Q: The target is tail protein X from Cyanophyceae, possibly a single domain of it: MEFTAYQTLQGQRWDAIAQAVYGSPYAYEGIIFANPQYRHLLQLPGGVVLRIPVVAQTEPTIPKELLPPWKR

The starting binder is a nanobody, numbered sequentially rather than by an antibody scheme: DVQLVESGGGLVQPGGSLRLSCAASGRTSSINLMGWFRQAPGKEREFVVAITREGGTIDAVSLEGRFTISRDNAKNTVYLQINSLRPEDTAVYYCASRSPNSGIFRMTTEEFDYWGQGTLVTVSS

The predicted pose of the binder on its target:
């Protein structure tokens, strides 16, 4: 198991990226911290690859026996 | 189409360093990500490090920064500097590229479109 990445579309804002990867437009701060080289941009160019932290900030609580193996 | 050619592999002693090169040709303007995987004998091919057109890097955390990638856009070439080599770094090193520019993906072999033939790195005492 490696890590999750997100390749941007031209002109995406951070909240749109957070919506696409976490299901919440508010959860973008961790994405910015994982990719500090882009923190100054309001909109990202297309074709940029971002490291997406594995966090459960916006996901509902799920019983542990139903979680995927990498979340145990 | 894109062709990738690796070079720079060889035999080195533990603690040594090696620099690998990957030259891209063909439809290189479509490449958004270039990087390196490796495959040790009897193991699955695993992600090492990658670099974007903008110079951003993404690496496998388990390699602890011993692997540094750089890119010469004028030559369409990426370089992998491998330092403090250990016997467990012995593997065939593959250059790979990814053209798609959107969406969520994992750093796995299925996500990369084009591959080189590989260059062997052997670290022996």
């Amino acid at each position: 198991m490696e890590f999750t990445a997100y390749q941007t579309l031209q002109g995406q804002r951070w909240d749109a990226i957070a919506q696409a990867v976490y299901g919440s437009p508010y959860a973008y701060e961790g994405i910015i911290f994982a990719n500090p080289q882009y923190r100054h941009l309001l909109q990202l160019p297309g074709g940029v690859v971002l490291r997406i932290p594995v966090v459960a900030q916006t996901e509902p609580t799920i019983p542990k026996e139903l979680l995927p193996p990498w979340k145990r | 189409d894109v062709q990738l050619v690796e070079s720079g592999g060889g035999l080195v002693q533990p603690g040594g360093s090696l620099r690998l090169s990957c030259a891209a040709s063909g439809r290189t303007s479509s490449i958004n990500l270039m990087g390196w995987f490796r495959q040790a004998p009897g193991k699955e091919r695993e992600f090492v490090v990658a670099i974007t057109r903008e110079g951003g890097t993404i690496d496998a955390v388990s390699l602890e920064g011993r692997f540094t990638i750089s890119r010469d856009n004028a030559k369409n070439t990426v370089y992998l500097q491998i330092n403090s080599l250990r016997p467990e770094d012995t593997a065939v090193y593959y250059c790979a590229s990814r053209s798609p520019n959107s969406g969520i993906f994992r750093m796995t072999t299925e996500e990369f479109d084009y591959w080189g033939q590989g260059t062997l790195v052997t670290v022996s005492s």

Where do they meet?

A: Mainly on the target's strands around Phe3 to Gln7 and Val49 to Arg51. The binder's CDR3 pairs backbone to backbone with the first stretch, while CDR2 covers the second, where its Asp59 forms a salt bridge with target Arg51. All structures here, and all gains or losses in binding, are computed rather than measured. Each trial edits the template, the best binder so far.

Q: Trial 1 takes Asn101 to Ser in CDR3. I claim it binds better. Agree or disagree?

A: Disagree; it is predicted to be about equal. Asn101 only grazes target Gln7. Serine brings a backbone hydrogen bond to that residue, but with no evident benefit, so the template keeps asparagine.

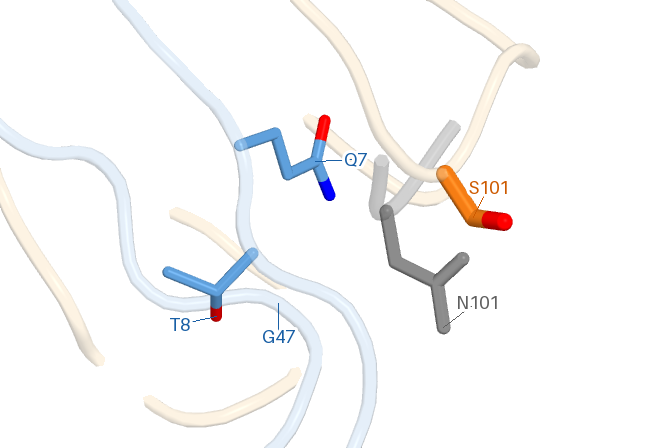
Asn101 to Ser near Gln7, Thr8 and Gly47, with the old side chain gray, the new one orange and target residues blue. Throughout, dashed lines are the polar contacts of just the one model drawn; some don't hold up in repeat predictions, and the text doesn't count them.

Q: Does trial 2, Asn101 to His, weaken or strengthen the grip?

A: It weakens the predicted grip and leaves no reliable pose. Since serine is tolerated, this spot beside target Gln7 may suit small polar side chains better than a ring.

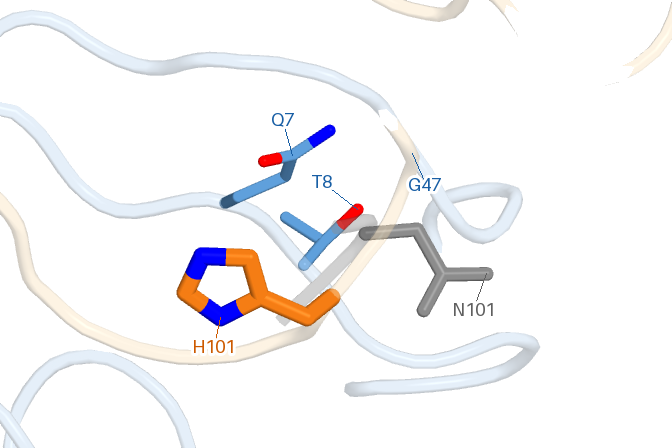
Asn101 to His, overlaid on the template's pose, near target Gln7, Thr8 and Gly47.

Q: Can I order trial 3, Leu33 to Phe in CDR1 with Asp59 to Glu in CDR2, without losing binding?

A: No, binding is expected to drop. Leu33 brushes target Val49, while Asp59 holds target Arg51 by a backbone hydrogen bond and the salt bridge. Glutamate keeps the charge but may reach too far. With the pose uncertain, phenylalanine's bulk could equally be responsible.

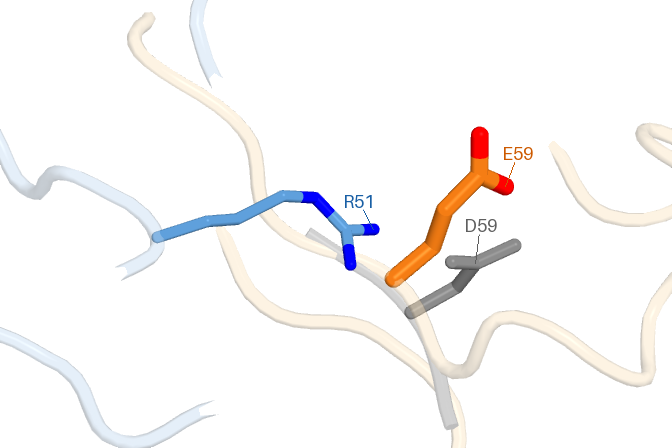
Asp59 to Glu beside target Arg51.

Q: Trial 4 pairs Glu54 to Trp in CDR2 with Pro100 to Lys in CDR3. A better binder: agree or disagree?

A: Disagree; it is predicted to bind worse. Glu54 and Pro100 only skim target Gly47 and Gln7, respectively, and the variant has no dependable pose, so the contacts don't explain the loss.

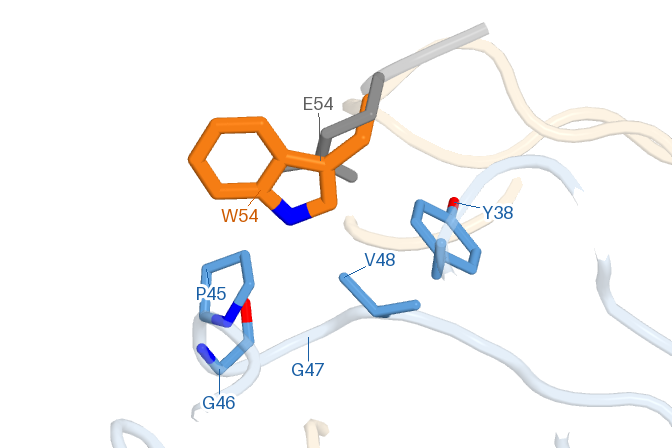
Glu54 to Trp, overlaid on the template's pose, near target Tyr38 and Pro45 to Val48.

Q: What happens to the grip in trial 5, Gly56 to Tyr in CDR2 with Ser102 to Tyr in CDR3?

A: It weakens in the prediction. Gly56 lies at the fringe by target Tyr38, and Ser102 by target Gln7 and Leu9. Either ring might crowd the interface or distort its loop, but no trustworthy pose shows which.

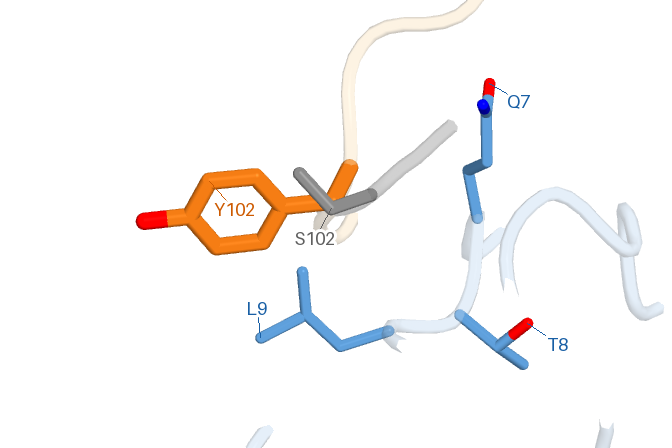
Ser102 to Tyr near target Gln7, Thr8 and Leu9.

Q: Is trial 6, Ile58 to Met in CDR2 with Arg106 to Trp in CDR3, safe to order?

A: No, predicted binding falls sharply, and the pose becomes uncertain. Ile58 nestles against target Phe3, Val49 and Arg51, whereas Arg106 just grazes target Phe3 and Thr4. Flexible methionine may fill isoleucine's place poorly, though neither edit is isolated.

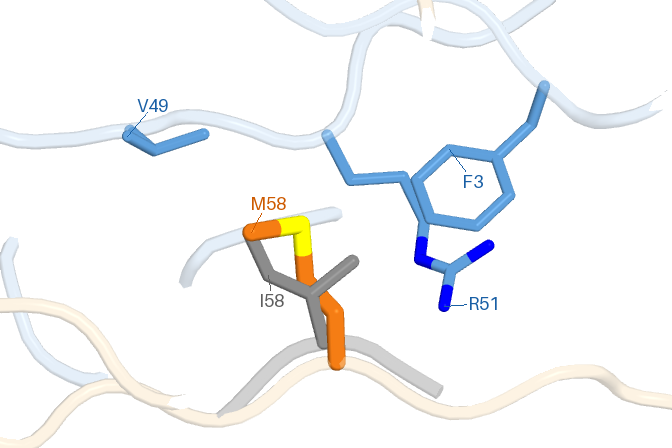
Ile58 to Met, overlaid on the template's pose, near target Phe3, Val49 and Arg51.

Q: Trial 7 is Arg53 to Met in CDR2. I say it beats the template. Agreed?

A: No, it is computed to bind worse, with no settled pose. Arg53 has no lasting contact with the target, so the contacts offer no explanation.

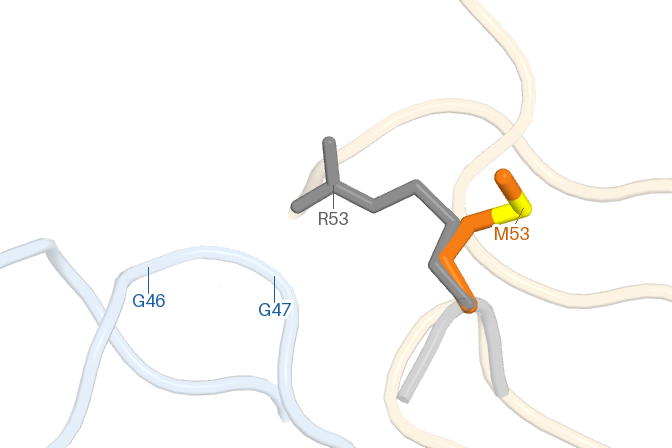
Arg53 to Met, overlaid on the template's pose, near target Gly46 and Gly47.

Q: Does trial 8, Asn32 to Gln in CDR1, tighten or loosen the hold?

A: It loosens the predicted hold. Asn32 lightly touches target Gln7. Glutamine offers the same amide on a longer arm, which may not fit here, though the variant cannot be placed reliably.

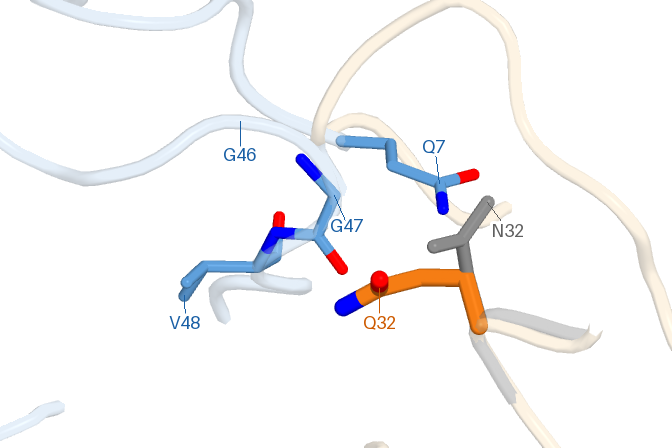
Asn32 to Gln, overlaid on the template's pose, near target Gln7 and Gly46 to Val48.

Q: Can I order trial 9, Phe105 to Gly in CDR3, and keep binding?

A: No, a large drop is predicted, with no convincing pose. Phe105 pairs its backbone with target Ala5 and rests against Ala5 and Gln7. Glycine removes the ring and makes the backbone more flexible, probably undermining both roles.

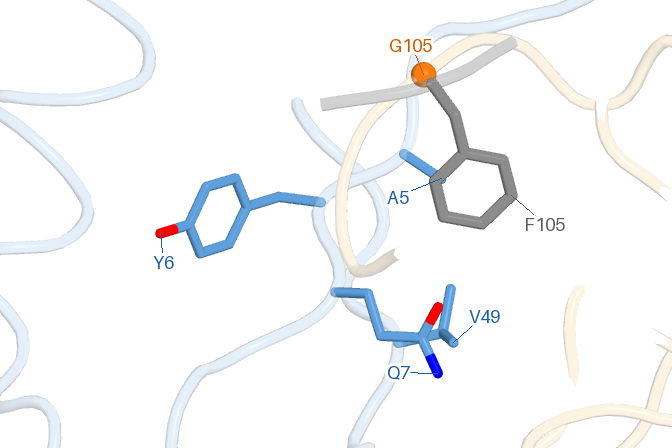
Phe105 to Gly, overlaid on the template's pose, near target Ala5 to Gln7 and Val49.

Q: Trial 10 combines Ile58 to Gln with Met107 to Lys in CDR3. My claim is stronger binding. Agree?

A: Disagree; it is predicted to bind far worse, without a clear pose. Both original residues lean on target Phe3, and Met107 also pairs with its backbone. Putting polar groups on this greasy patch is plausibly costly, though the two edits can't be separated.

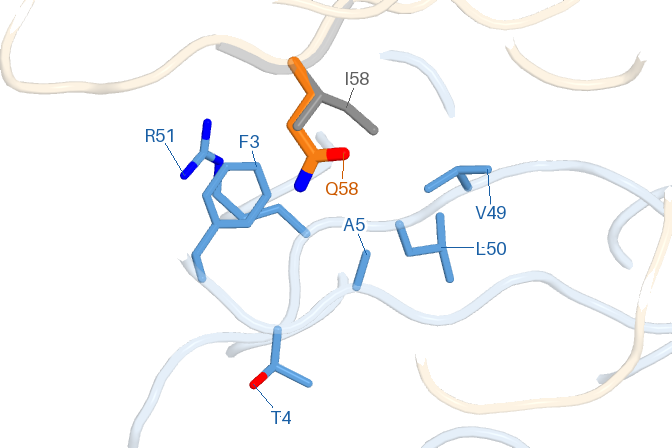
Ile58 to Gln, overlaid on the template's pose, near target Phe3, Val49 and Arg51.

Q: Does trial 11, Met107 to Leu, weaken or strengthen the grip?

A: It strengthens the predicted grip and becomes the template. Position 107 gives up its packing and backbone bond with target Phe3 and settles against target Ala5, while binder Ile104 gains contact with target Thr4. Branched, less flexible leucine may seat CDR3 more snugly.

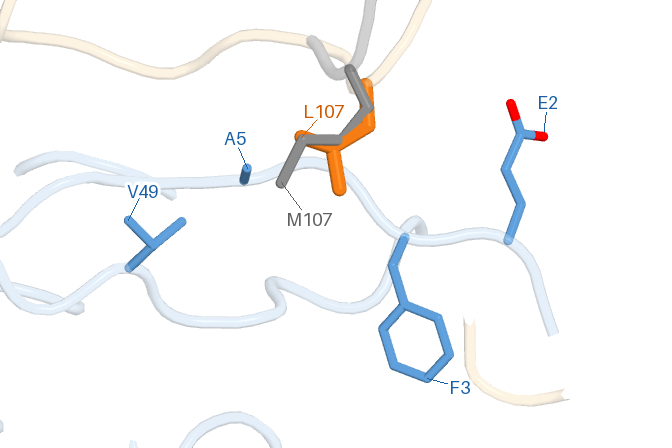
Met107 to Leu near target Glu2, Phe3, Ala5 and Val49.

Q: Can I order trial 12, Thr52 to Asn with Glu54 to Thr, both in CDR2, without worry?

A: No, binding is expected to fall steeply. In the new template, Thr52 hydrogen-bonds to the backbone of target Gly47, and Glu54 lies against target Gly46 and Gly47. The replacements are polar too, but yield no reliable pose, suggesting that shape or reach matters.

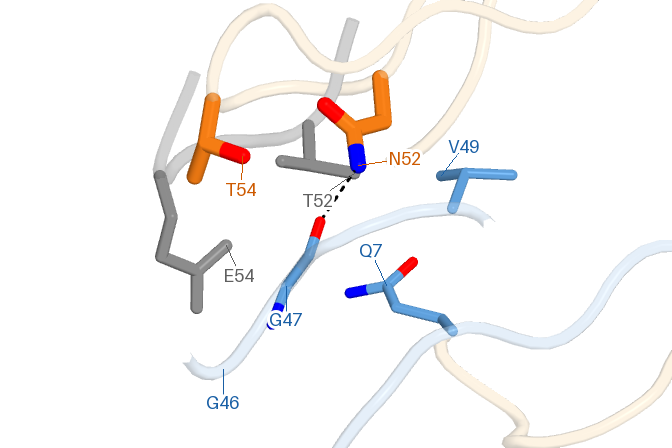
Thr52 to Asn and Glu54 to Thr near target Gln7, Gly46, Gly47 and Val49.

Q: Trial 13 has Asn32 to Tyr and Phe105 to Met. It improves on the template: agree or disagree?

A: Disagree; predicted binding is far worse and the pose unresolved. Asn32 now hydrogen-bonds to target Gln7, and Phe105 still pairs with and covers target Ala5. Tyrosine may be too large for the first role, or methionine a poor substitute for a flat ring.

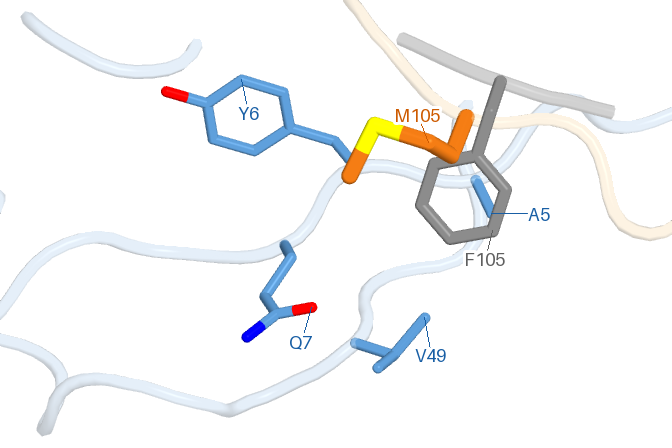
Phe105 to Met, overlaid on the template's pose, near target Ala5 to Gln7 and Val49.

Q: Which way does trial 14, Thr52 to Tyr with Ile58 to Phe, move the grip?

A: Sharply down, by prediction, with no dependable pose. Thr52 sits against target Gly47, and Ile58 against target Val49 and Arg51. Two aromatic rings may overfill this part of the interface.

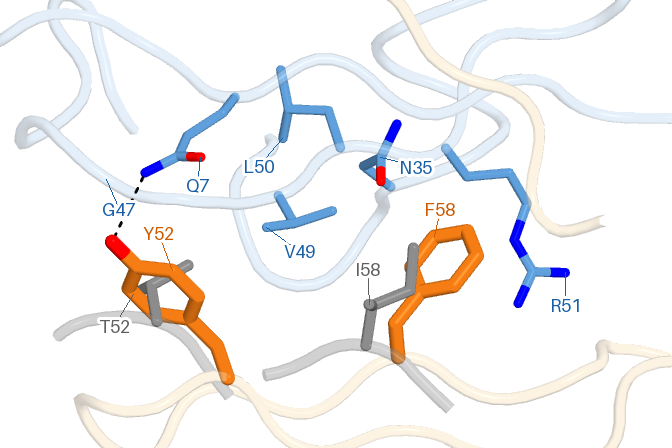
Thr52 to Tyr and Ile58 to Phe near target Gln7, Gly47, Val49 and Arg51.

Q: Would ordering trial 15, Gly56 to Asp, preserve binding?

A: No, a large loss is expected, and the pose is uncertain. Gly56 hardly meets target Gly47, so lost contacts explain little. The CDR2 turn may need glycine's backbone freedom, which would also fit the earlier tyrosine variant.

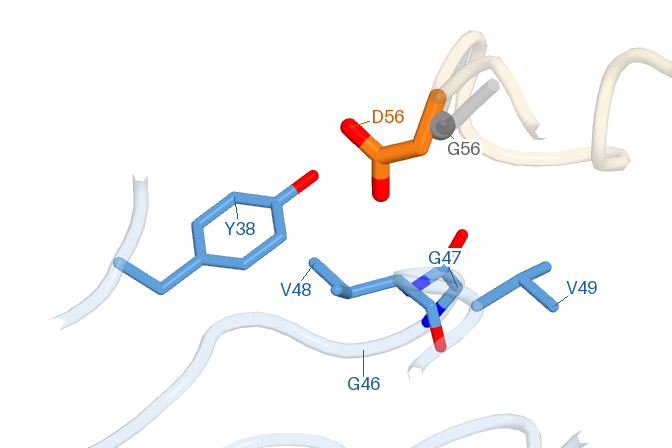
Gly56 to Asp, overlaid on the template's pose, near target Tyr38 and Gly46 to Val49.

Q: Trial 16 is Ile58 to Phe alone. I claim it binds better. Agree?

A: Disagree; it is modelled to bind worse. The ring keeps target Val49 and Arg51 and adds Phe3 and Ala5, but its neighbors shift. Binder Asn32 and Thr52 meet target Val49, Thr52 loses its bond to target Gly47, and binder Glu54 trades target Gly46 for Tyr38. The extra packing apparently fails to repay that rearrangement. The loss is smaller than in trial 14, suggesting Tyr52 added harm there.

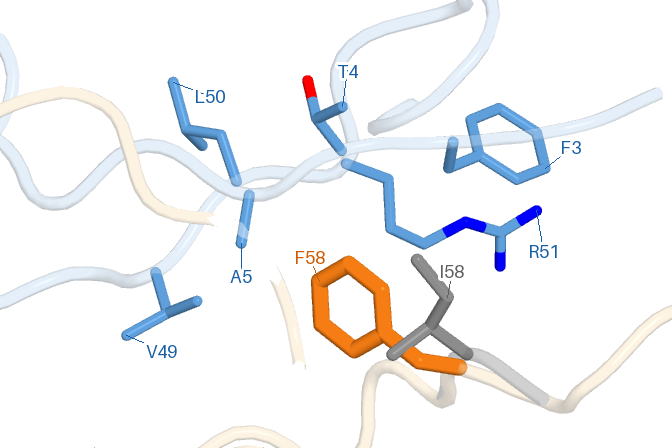
Ile58 to Phe, with the old binder overlaid on the new pose, near target Phe3, Ala5, Val49 and Arg51.

Q: Does trial 17, Ile58 to Leu, strengthen or weaken the hold?

A: It greatly weakens the predicted hold, leaving no credible pose. Leucine matches isoleucine in size and greasiness but branches farther from the backbone. Packing against target Val49 and Arg51 seems to depend on isoleucine's particular shape.

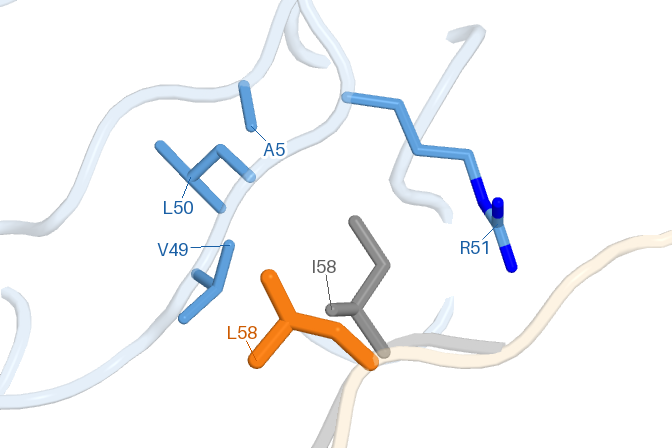
Ile58 to Leu, overlaid on the template's pose, near target Ala5 and Val49 to Arg51.

Q: Can I order trial 18, Gly103 to Arg in CDR3, without losing binding?

A: Yes, binding is predicted to improve, and this becomes the template. Gly103 only skims target Ala5 to Gln7. Arginine lies along target Tyr6, Gln7 and Leu9, pairs backbones with Gln7, and hydrogen-bonds to the backbone of Gln7 and Thr8. Its long stem and polar tip appear to suit this mixed surface. Binder Thr52 leaves target Gly47 and, with Glu54, replaces Asn32 in bonding to target Gln7, while framework Val61 reaches target Arg51.

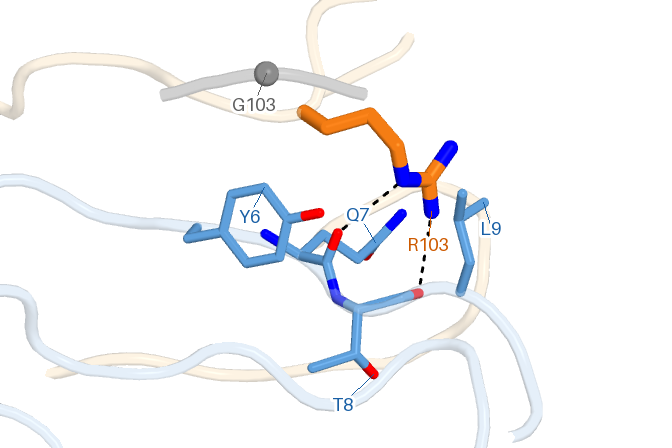
Gly103 to Arg near target Tyr6, Gln7, Thr8 and Leu9.

Q: Trial 19 joins Pro100 to Arg with Ile104 to Tyr in CDR3. A better binder: agree or disagree?

A: Agree, it is predicted to bind better, and both edits stay. Tyr104 keeps isoleucine's packing against target Tyr6 and Val21, and also contacts and hydrogen-bonds to target Thr4. Binder Val61 gains target Phe3. Position 100 has no stable target contact before or after, so tyrosine is the likelier contributor, but neither edit is tested alone.

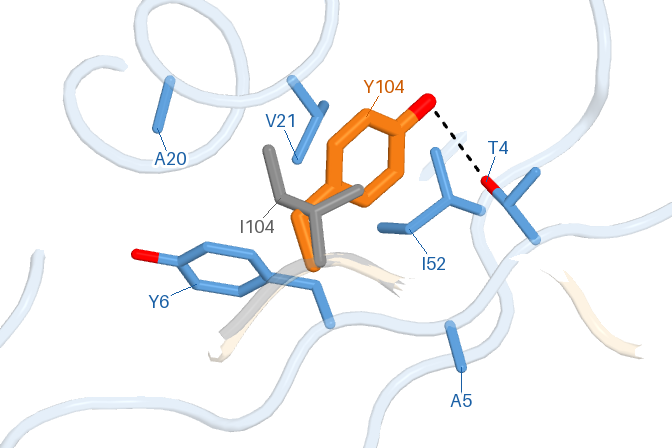
Ile104 to Tyr near target Thr4, Tyr6, Ala20, Val21 and Ile52.

Q: Which design is best overall?

A: That one, carrying Pro100 to Arg, Gly103 to Arg, Ile104 to Tyr and Met107 to Leu. It is predicted to bind far better than the start, with a confidently modelled interface: DVQLVESGGGLVQPGGSLRLSCAASGRTSSINLMGWFRQAPGKEREFVVAITREGGTIDAVSLEGRFTISRDNAKNTVYLQINSLRPEDTAVYYCASRSRNSRYFRLTTEEFDYWGQGTLVTVSS

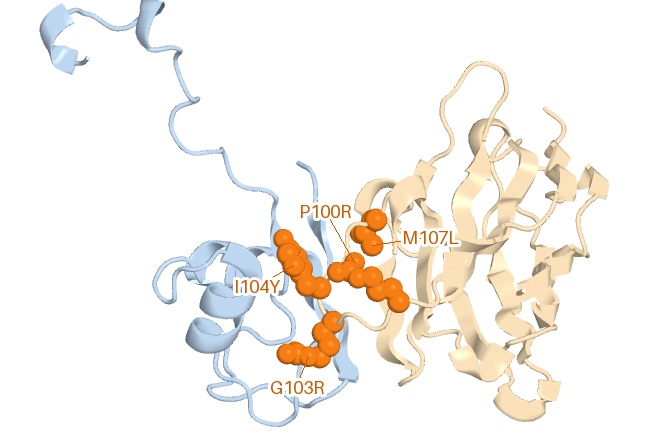
The whole final complex, with the target pale blue, the binder pale orange and the changed side chains as orange spheres.

Q: What does this target want from a binder?

A: The predictions favor a CDR3 that pairs its backbone with target Ala5 and Gln7. Along it, they favor long, hydrogen-bonding Arg103 over target Tyr6 to Leu9, Tyr104's ring and hydroxyl against target Thr4, Tyr6 and Val21, and aromatic Phe105 on target Ala5. Leucine beats methionine at binder position 107, though it makes no steady contact in the final model.

In CDR2, they favor keeping polar Thr52 and Glu54 for target Gln7, Ile58 for target Ala5, Val49 and Arg51, and acidic Asp59 for Arg51, with framework Val61 covering target Phe3 and Arg51.

They disfavor replacing binder Ile58, even with leucine, removing Phe105's ring, giving Gly56 a side chain, swapping Arg53 for methionine, or enlarging Asn32 or Asn101. Extra contacts alone do not ensure better predicted binding.